Mutating a minibinder against a DUF995 domain-containing protein

The target, a DUF995 domain-containing protein from Betaproteobacteria: MNKLALSALIAMTMFSAIAQDRAFLSKSEVEALANGKKWNHVRSPDQHKVLWDLRSGGNLFANNFSSNSSDTGSWLVNDIGQLCVKWRGRSVNRCVAVLKEGDKFKLVDSADLNGQYADLSVE

The starting 69-residue minibinder: MSLAEKNAKALGEILEKIKSPEQKEAVIEIYEGIKSPKGRENALRAFQLTIDDPKAIDSAIKYLRKQMQ

A model of the two together, with the target as the first chain:
Amino acid sequence: MNKLALSALIAMTMFSAIAQDRAFLSKSEVEALANGKKWNHVRSPDQHKVLWDLRSGGNLFANNFSSNSSDTGSWLVNDIGQLCVKWRGRSVNRCVAVLKEGDKFKLVDSADLNGQYADLSVE
Amino acid sequence: MSLAEKNAKALGEILEKIKSPEQKEAVIEIYEGIKSPKGRENALRAFQLTIDDPKAIDSAIKYLRKQMQ
């Protein structure tokens, strides 16, 4: 088998990954993952470990274990499937998309799908 | 309605909202390059997330092109 045939075979097998186990979650899927659940993630770029306690009814209680701080706010899932948070005293919402990749979830800033992803663990 | 029919409808709705001919061309090219209906559905989700911002659409195009390599 020459180099060209081997390279083509490798490229063909890598193609199938996008088709099967990698997708952004829909609104209803994000709502199911979030409502009444706790989201643990590592924030970029500072690598802080953060918990979001996403209470039914839209209250958010957050802990930053790296800085030993806490915050409160509200959360909702918008019509295009982003989880949006509004911190108390802040005028601007921050929204993230959720990517399912195999058995794992990642948080992604929809404004830059090629930016940094945060690993998400749900409890 | 079949997943293939849902995908075709969703693609049409996405293309209707894109103003740039170059972005439309890229979206169509990506869609046609994915053979499975489930893979097409997954790709369309990325476009739907970004549809209201032309810079975010470019980000989705770049993201999907990387996944197809």

The site is made largely of strands and loops. The binder's third helix lies against target Arg22, Ala23 and Phe24 and reaches Ile80, Gln82 and Ala97. Its fourth helix runs along the target loop from Ala111 to Asn114, and both helices touch Phe24 and Leu113. All structures and binding changes here are computational predictions, not experimental observations.

Mutations are always in the binder, and the residues they contact are the target's. Each mutant is compared with the parent sequence, meaning the best design up to that point.

1. Q48I replaces a third-helix glutamine that only grazes target Ile80. The mutation is computed to be favorable and enters the parent sequence. Ile48 packs against Ile80, plausibly a better partner for that hydrophobic side chain than a polar amide. Elsewhere, binder Arg45 gains a salt bridge to target Glu29, while binder Ser59 loses its hydrogen bond to Asp112.

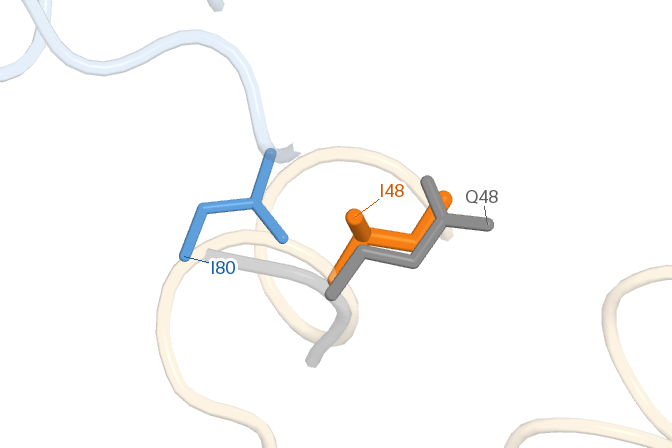
Q48I beside target Ile80, with the old side chain gray, the new one orange and target residues blue. Dashes in these pictures mark polar contacts in a single prediction; only those that persist from model to model count as bonds in the text.

2. L49F puts an aromatic ring where the third helix's leucine rests on target Phe24 and Ala97. Predicted affinity falls sharply, and the parent sequence stands. The mutant has no reliable bound pose, perhaps because the ring is too large for this space.

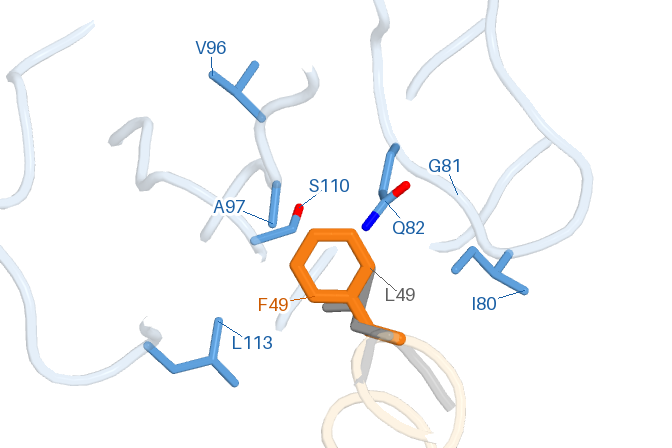
L49F overlaid on the parent pose, near target Ile80, Gln82, Ala97 and Leu113.

3. R45K comes with S59T. Arg45 packs on target Phe24, hydrogen-bonds to its backbone and pairs with Glu29; Ser59 touches Asp112 and hydrogen-bonds with Leu113 and Asn114. The pair is predicted to destabilize the complex greatly and is dropped. No dependable pose emerges. Lysine keeps the charge without arginine's several hydrogen-bond donors, and threonine adds a methyl group, so either could be responsible.

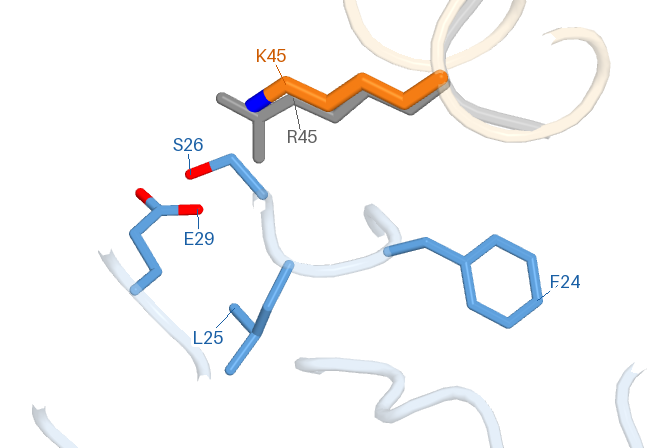
R45K overlaid on the parent pose, near target Phe24, Ser26 and Glu29.

4. E29L changes the binder's own Glu29, in the second helix and without steady target contact. Y63M replaces a fourth-helix tyrosine that packs on target Arg22, Phe24 and Leu113 and hydrogen-bonds with Arg22 and Asn114. Predicted affinity rises, and both are carried forward. Leu29 stays clear of the target, while Met63 packs on Phe24, Leu113 and Asn114. Binder Asn42 gains a hydrogen bond to the Arg22 backbone, and Ser59 regains its bond to Asp112. A slimmer side chain may suit position 63, though the two mutations are not separated.

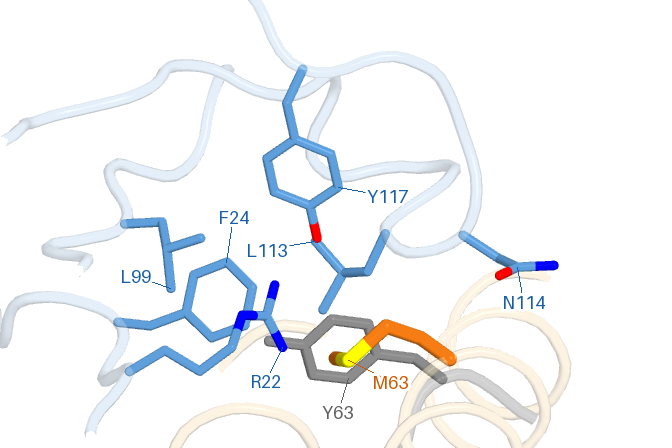
Y63M among target Arg22, Phe24, Leu113 and Asn114.

5. S59M lengthens the serine that hydrogen-bonds to target Asp112 and the backbone of Leu113 and Asn114. It is computed to be highly unfavorable and is not kept. The binder cannot be placed with confidence. Methionine lacks the hydroxyl and probably crowds a spot where the helix runs close to the loop.

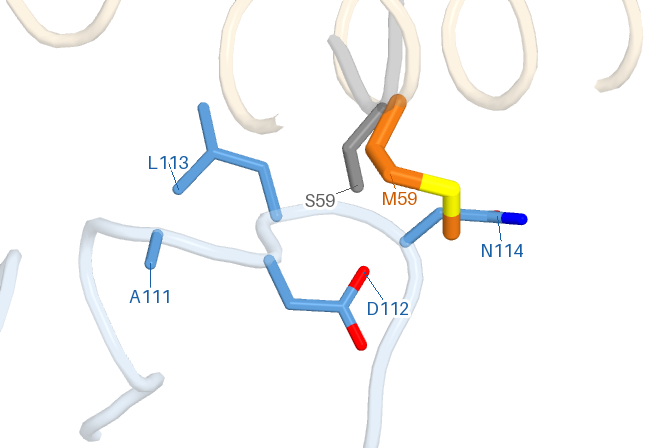
S59M overlaid on the parent pose, along target Ala111 to Asn114.

6. R45L removes the arginine that engages target Phe24 and Glu29, and A46M enlarges the adjacent alanine, which also lies on Phe24. A steep drop in predicted affinity leaves the parent sequence unchanged. The pose is uncertain. Leucine cannot form the salt bridge and methionine may collide with Phe24, but their shares of the loss are unknown.

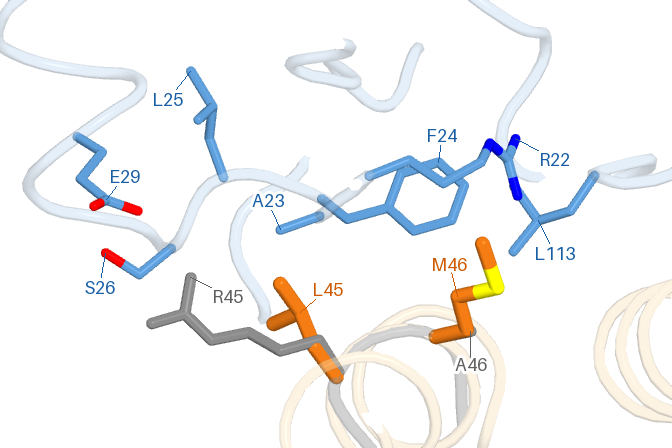
R45L and A46M overlaid on the parent pose, near target Phe24 and Glu29.

7. L49I alters the leucine that packs on target Phe24, Gly81 and Ala97 and makes a backbone hydrogen bond to Gln82. M63L alters the methionine on Phe24, Leu113 and Asn114. This mutant is predicted to stabilize the complex and becomes the parent sequence. Ile49 keeps the backbone bond, Gly81 and Ala97, and trades Phe24 for packing on Gln82 and Leu113. Leu63 holds Phe24 and Leu113. Binder Asp52 now touches Ile80 and Ser59 packs on Leu113, although the hydrogen bonds from Ser59 to Asp112 and Lys66 to Asn114 disappear. Closer nonpolar packing may outweigh those losses; the credit belongs to the pair.

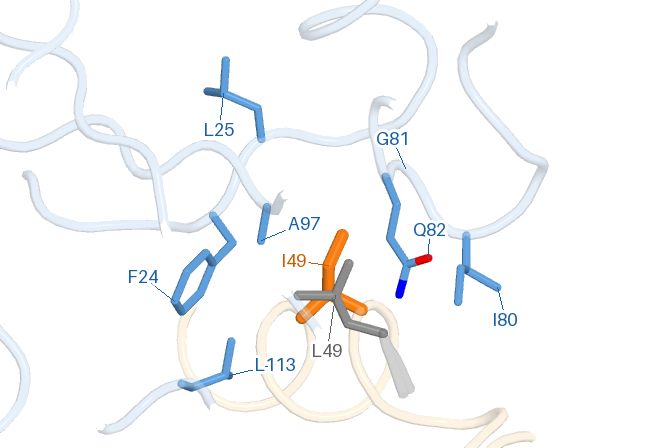
L49I among target Phe24, Gly81, Gln82, Ala97 and Leu113.

8. R45Q neutralizes the arginine bound to target Phe24 and Glu29, while Q69I changes the last residue, which brushes Met14. The combination is computed to be very unfavorable and is set aside. It gives no trustworthy pose. The lost salt bridge seems the likelier cause, since Gln69 makes so little contact.

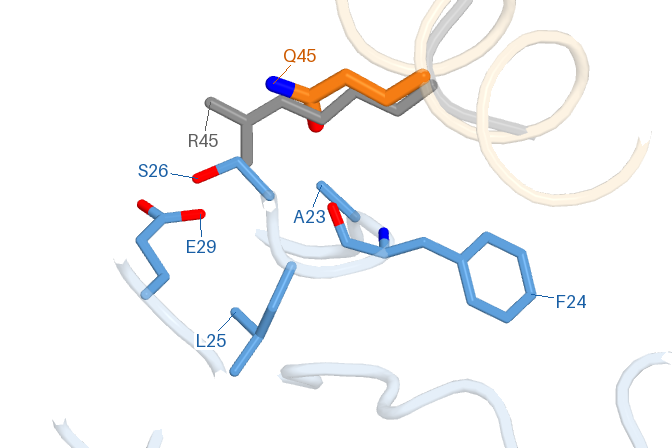
R45Q overlaid on the parent pose, near target Phe24 and Glu29.

9. A46V adds branching to the alanine on target Phe24, and Q67H replaces a fourth-helix glutamine that lightly touches Ile18 and Arg22. Predicted affinity falls far below that of the parent sequence, which is retained. No clear binding mode remains. Valine may not fit against Phe24, though the histidine could also contribute.

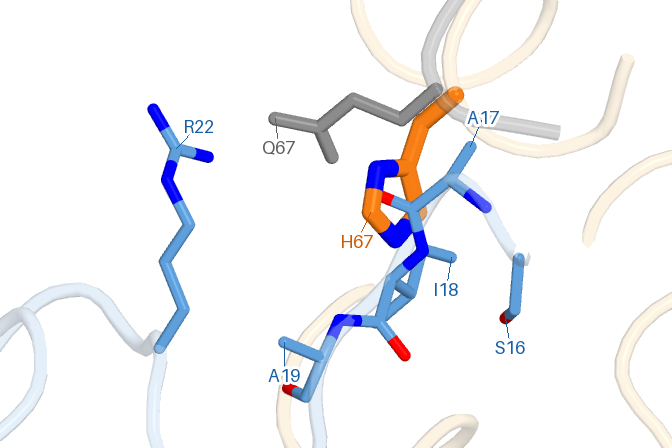
Q67H overlaid on the parent pose, near target Ile18 and Arg22.

10. D52E extends the loop aspartate that packs on target Ile80, and M68E puts a charge in place of a methionine just reaching Ile18. Together they are predicted to destabilize the complex severely, so neither is kept. The pose is unresolved. Both glutamates would lie near hydrophobic side chains, a possible but unproven explanation.

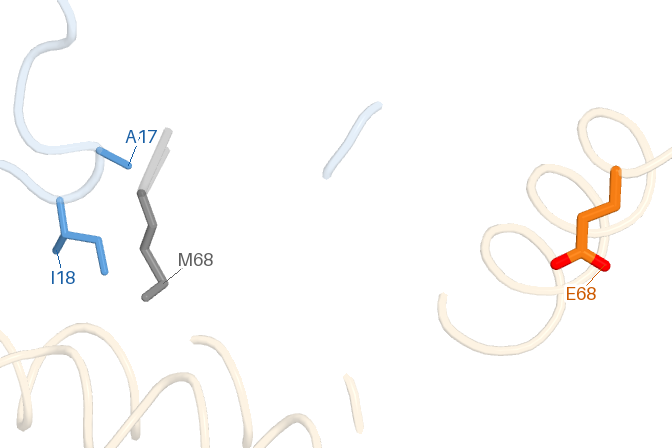
M68E overlaid on the parent pose, near target Ala17 and Ile18.

11. Q67V and Q69Y replace two glutamines at the binder's end, the first skimming target Ile18 and Arg22, the second Met14. Predicted affinity falls heavily, and the mutant is discarded. It has no convincing pose, a result that such faint contacts do not explain.

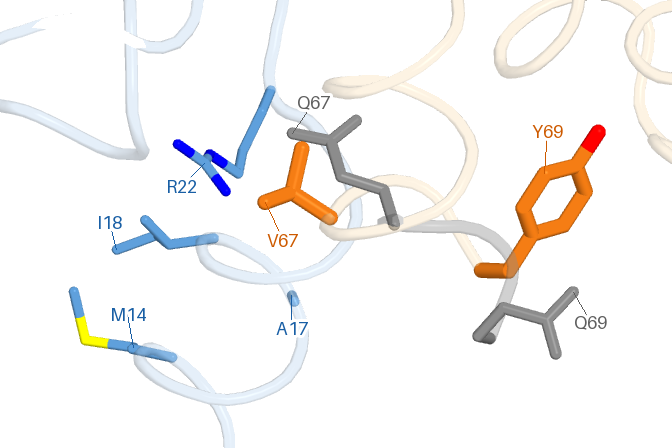
Q67V and Q69Y near target Met14, Ile18 and Arg22.

12. G39N adds a side chain to a third-helix glycine that grazes target Ile18 and Gln20. L63F enlarges the leucine on Phe24 and Leu113. The pair is computed to be strongly unfavorable and is not adopted. Asn39 makes no lasting contact, and Phe63 adds Arg22 to its partners. The binder shifts, and its Ile49 loses Gly81 and Gln82. The ring may gain local contact at the expense of the overall fit, though G39N could also drive the shift.

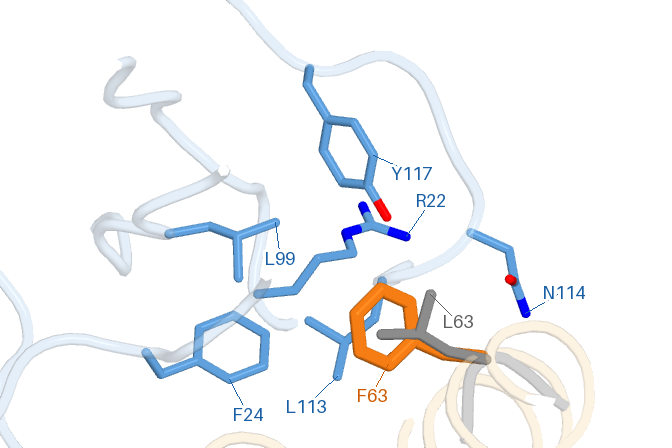
L63F near target Arg22, Phe24 and Leu113, with the old binder laid onto the new pose.

13. K38H changes a third-helix lysine resting on target Gln20, and I49W replaces the isoleucine set among Gly81, Gln82, Ala97 and Leu113. The parent sequence stays, as predicted affinity falls a long way. The mutant finds no secure pose. Tryptophan is probably too bulky, in line with L49F, while the effect of K38H is unknown.

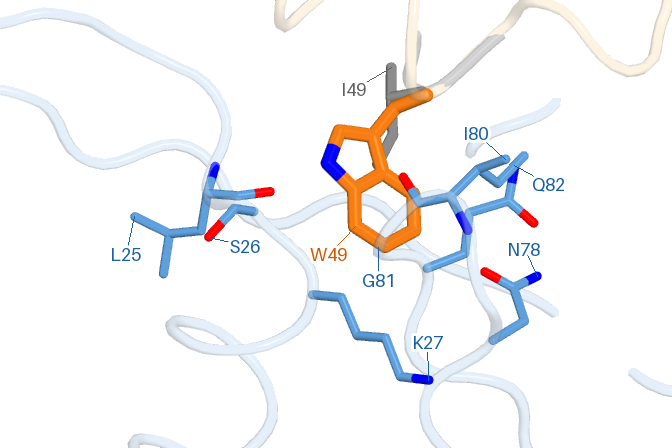
I49W overlaid on the parent pose, near target Ile80, Gly81 and Gln82.

14. A56G removes the methyl group that meets target Ala111, and S59T adds one to the serine against Asp112, Leu113 and Asn114. This mutant is predicted to be much less stable in complex and is dropped. Its placement is unreliable. Glycine may loosen the fourth helix and threonine may crowd the loop; S59T also features in mutant 3, but never alone.

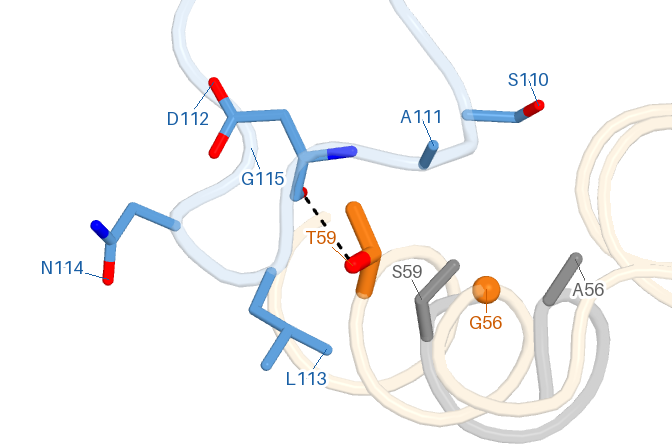
S59T and A56G along target Ala111 to Asn114.

15. K38F replaces the lysine on target Gln20, and Q67D the glutamine at the edge of Ile18 and Arg22. The computed effect is very unfavorable, and neither mutation is kept. Phe38 scarcely reaches Gln20, yet Asp67 forms a salt bridge with Arg22 and binder Leu63 gains packing there. Weaker contact with Gln20 may matter, but the contacts do not account for so large a loss.

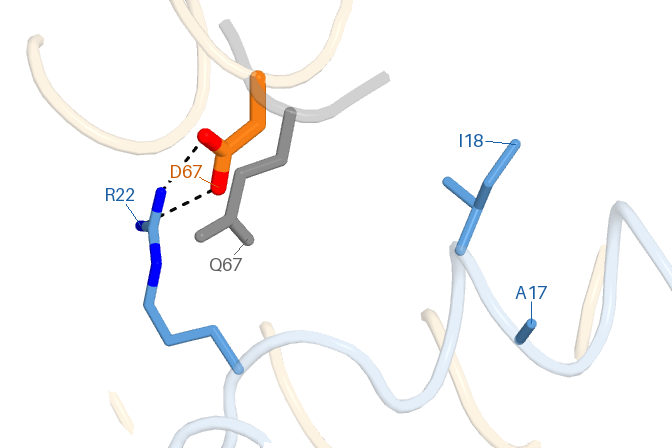
Q67D near target Ile18 and Arg22.

16. I48M swaps the isoleucine, now only lightly touching target Ile80, for a flexible, unbranched side chain. Predicted affinity falls drastically, so Ile48 stays. No pose is well supported. The slight contact does not explain this, but hydrophobicity alone is evidently not enough here.

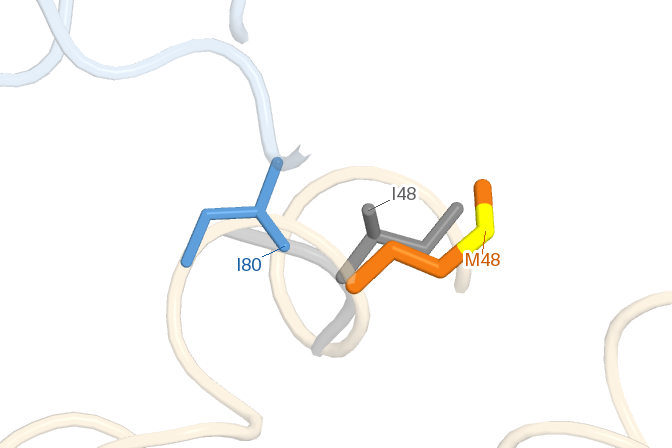
I48M overlaid on the parent pose, beside target Ile80.

17. R45F puts a ring in place of the arginine on target Phe24 and Glu29, and I51V shortens a third-helix isoleucine that packs on Ile80. They are predicted to destabilize the complex badly and are left out. The pose is again doubtful. Phenylalanine cannot make arginine's polar bonds, and valine may cover less of Ile80.

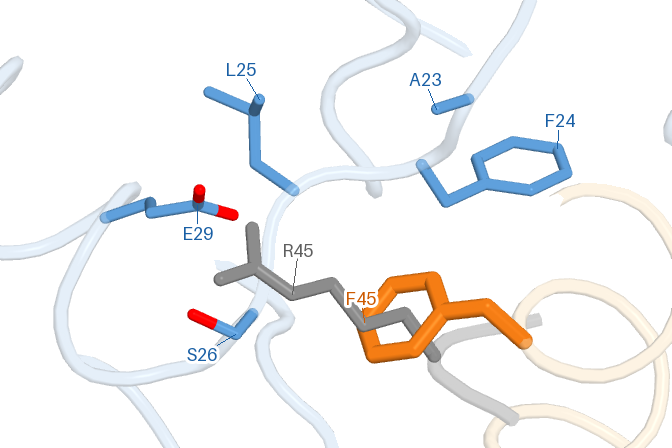
R45F near target Phe24, Ser26 and Glu29.

18. I48M, at the fringe of target Ile80, is combined with K62L, which replaces a fourth-helix lysine lying on Asn114. This too is computed to be highly unfavorable, and the parent sequence holds. The binder takes a different pose, with Met48 making no steady contact and Leu62 just touching target Arg90. I48M alone causes a large predicted loss, so little can be concluded about K62L.

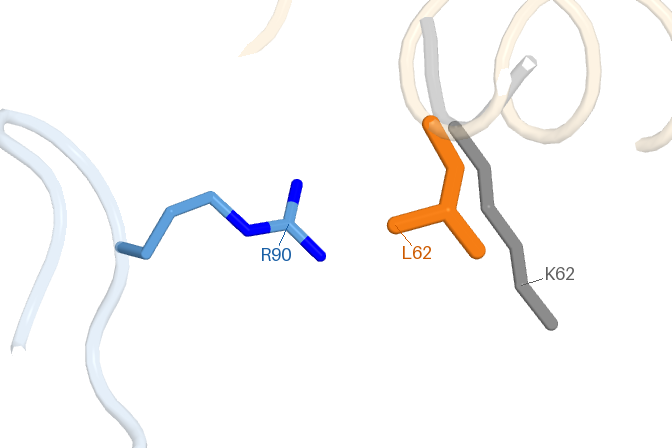
K62L near target Arg90, with the old binder laid onto the new pose.

19. I49L and L63Y restore two starting residues, replacing the isoleucine on target Gly81, Gln82, Ala97 and Leu113 and the leucine on Phe24 and Leu113. Predicted affinity falls, though less steeply, and the mutant is not kept. Leu49 packs only on Phe24 and Ala97, while Tyr63 adds Arg22. Binder Asn42 loses its bond to the Arg22 backbone, Asp52 leaves Ile80, and Ser59 stops packing on Leu113. The Ile49 and Leu63 pair appears to seat both helices better.

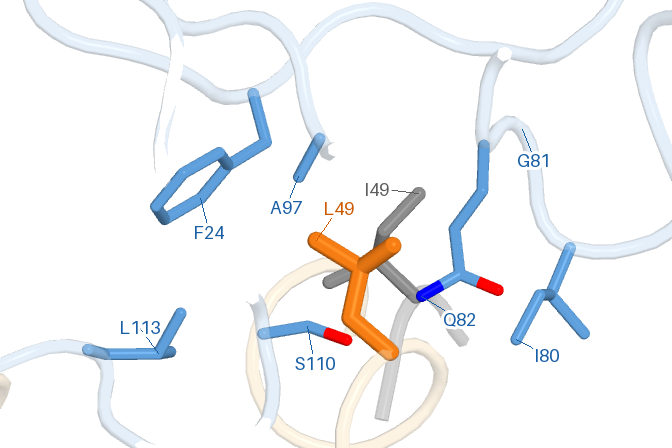
I49L among target Phe24, Gly81, Gln82, Ala97 and Leu113.

The best design is mutant 7, carrying E29L, Q48I, L49I and Y63L. Its modelled interface is confident, and its predicted binding is far better than that of the start.

Its sequence: MSLAEKNAKALGEILEKIKSPEQKEAVILIYEGIKSPKGRENALRAFIITIDDPKAIDSAIKLLRKQMQ

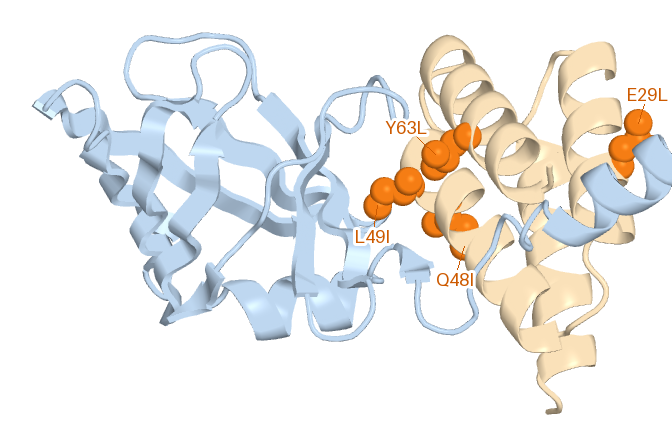
The final complex, with the target pale blue, the binder pale orange and side chains that differ from the start as orange spheres.

The predictions favor medium-sized aliphatic side chains at the center of the interface: binder Ile49 against target Gly81, Gln82, Ala97 and Leu113, and Leu63 against Phe24 and Leu113. Binder Thr50 also covers Leu113, and Ile48, Ile51 and Asp52 border Ile80. Where the helices approach most closely, small residues appear preferred: Ala46 on target Phe24, Ala56 on Ala111, and Ser59 hydrogen-bonding to the loop backbone.

The favored polar anchors are binder Arg45, which bridges the target's Phe24 backbone and Glu29, and Asn42, which bonds to the backbone of Ala19, Gln20 and Arg22. Every mutant lacking Arg45 has far lower predicted affinity, although each carries a second mutation.

The clearest substitutions to avoid, each tested alone, are phenylalanine at 49 and methionine at 48 or 59. Paired mutations also argue against tryptophan at 49, aromatic rings at 63 and added bulk at 46. Even the lightly contacting residues 67 to 69 deserve caution, since every mutant altered there is predicted to bind much worse.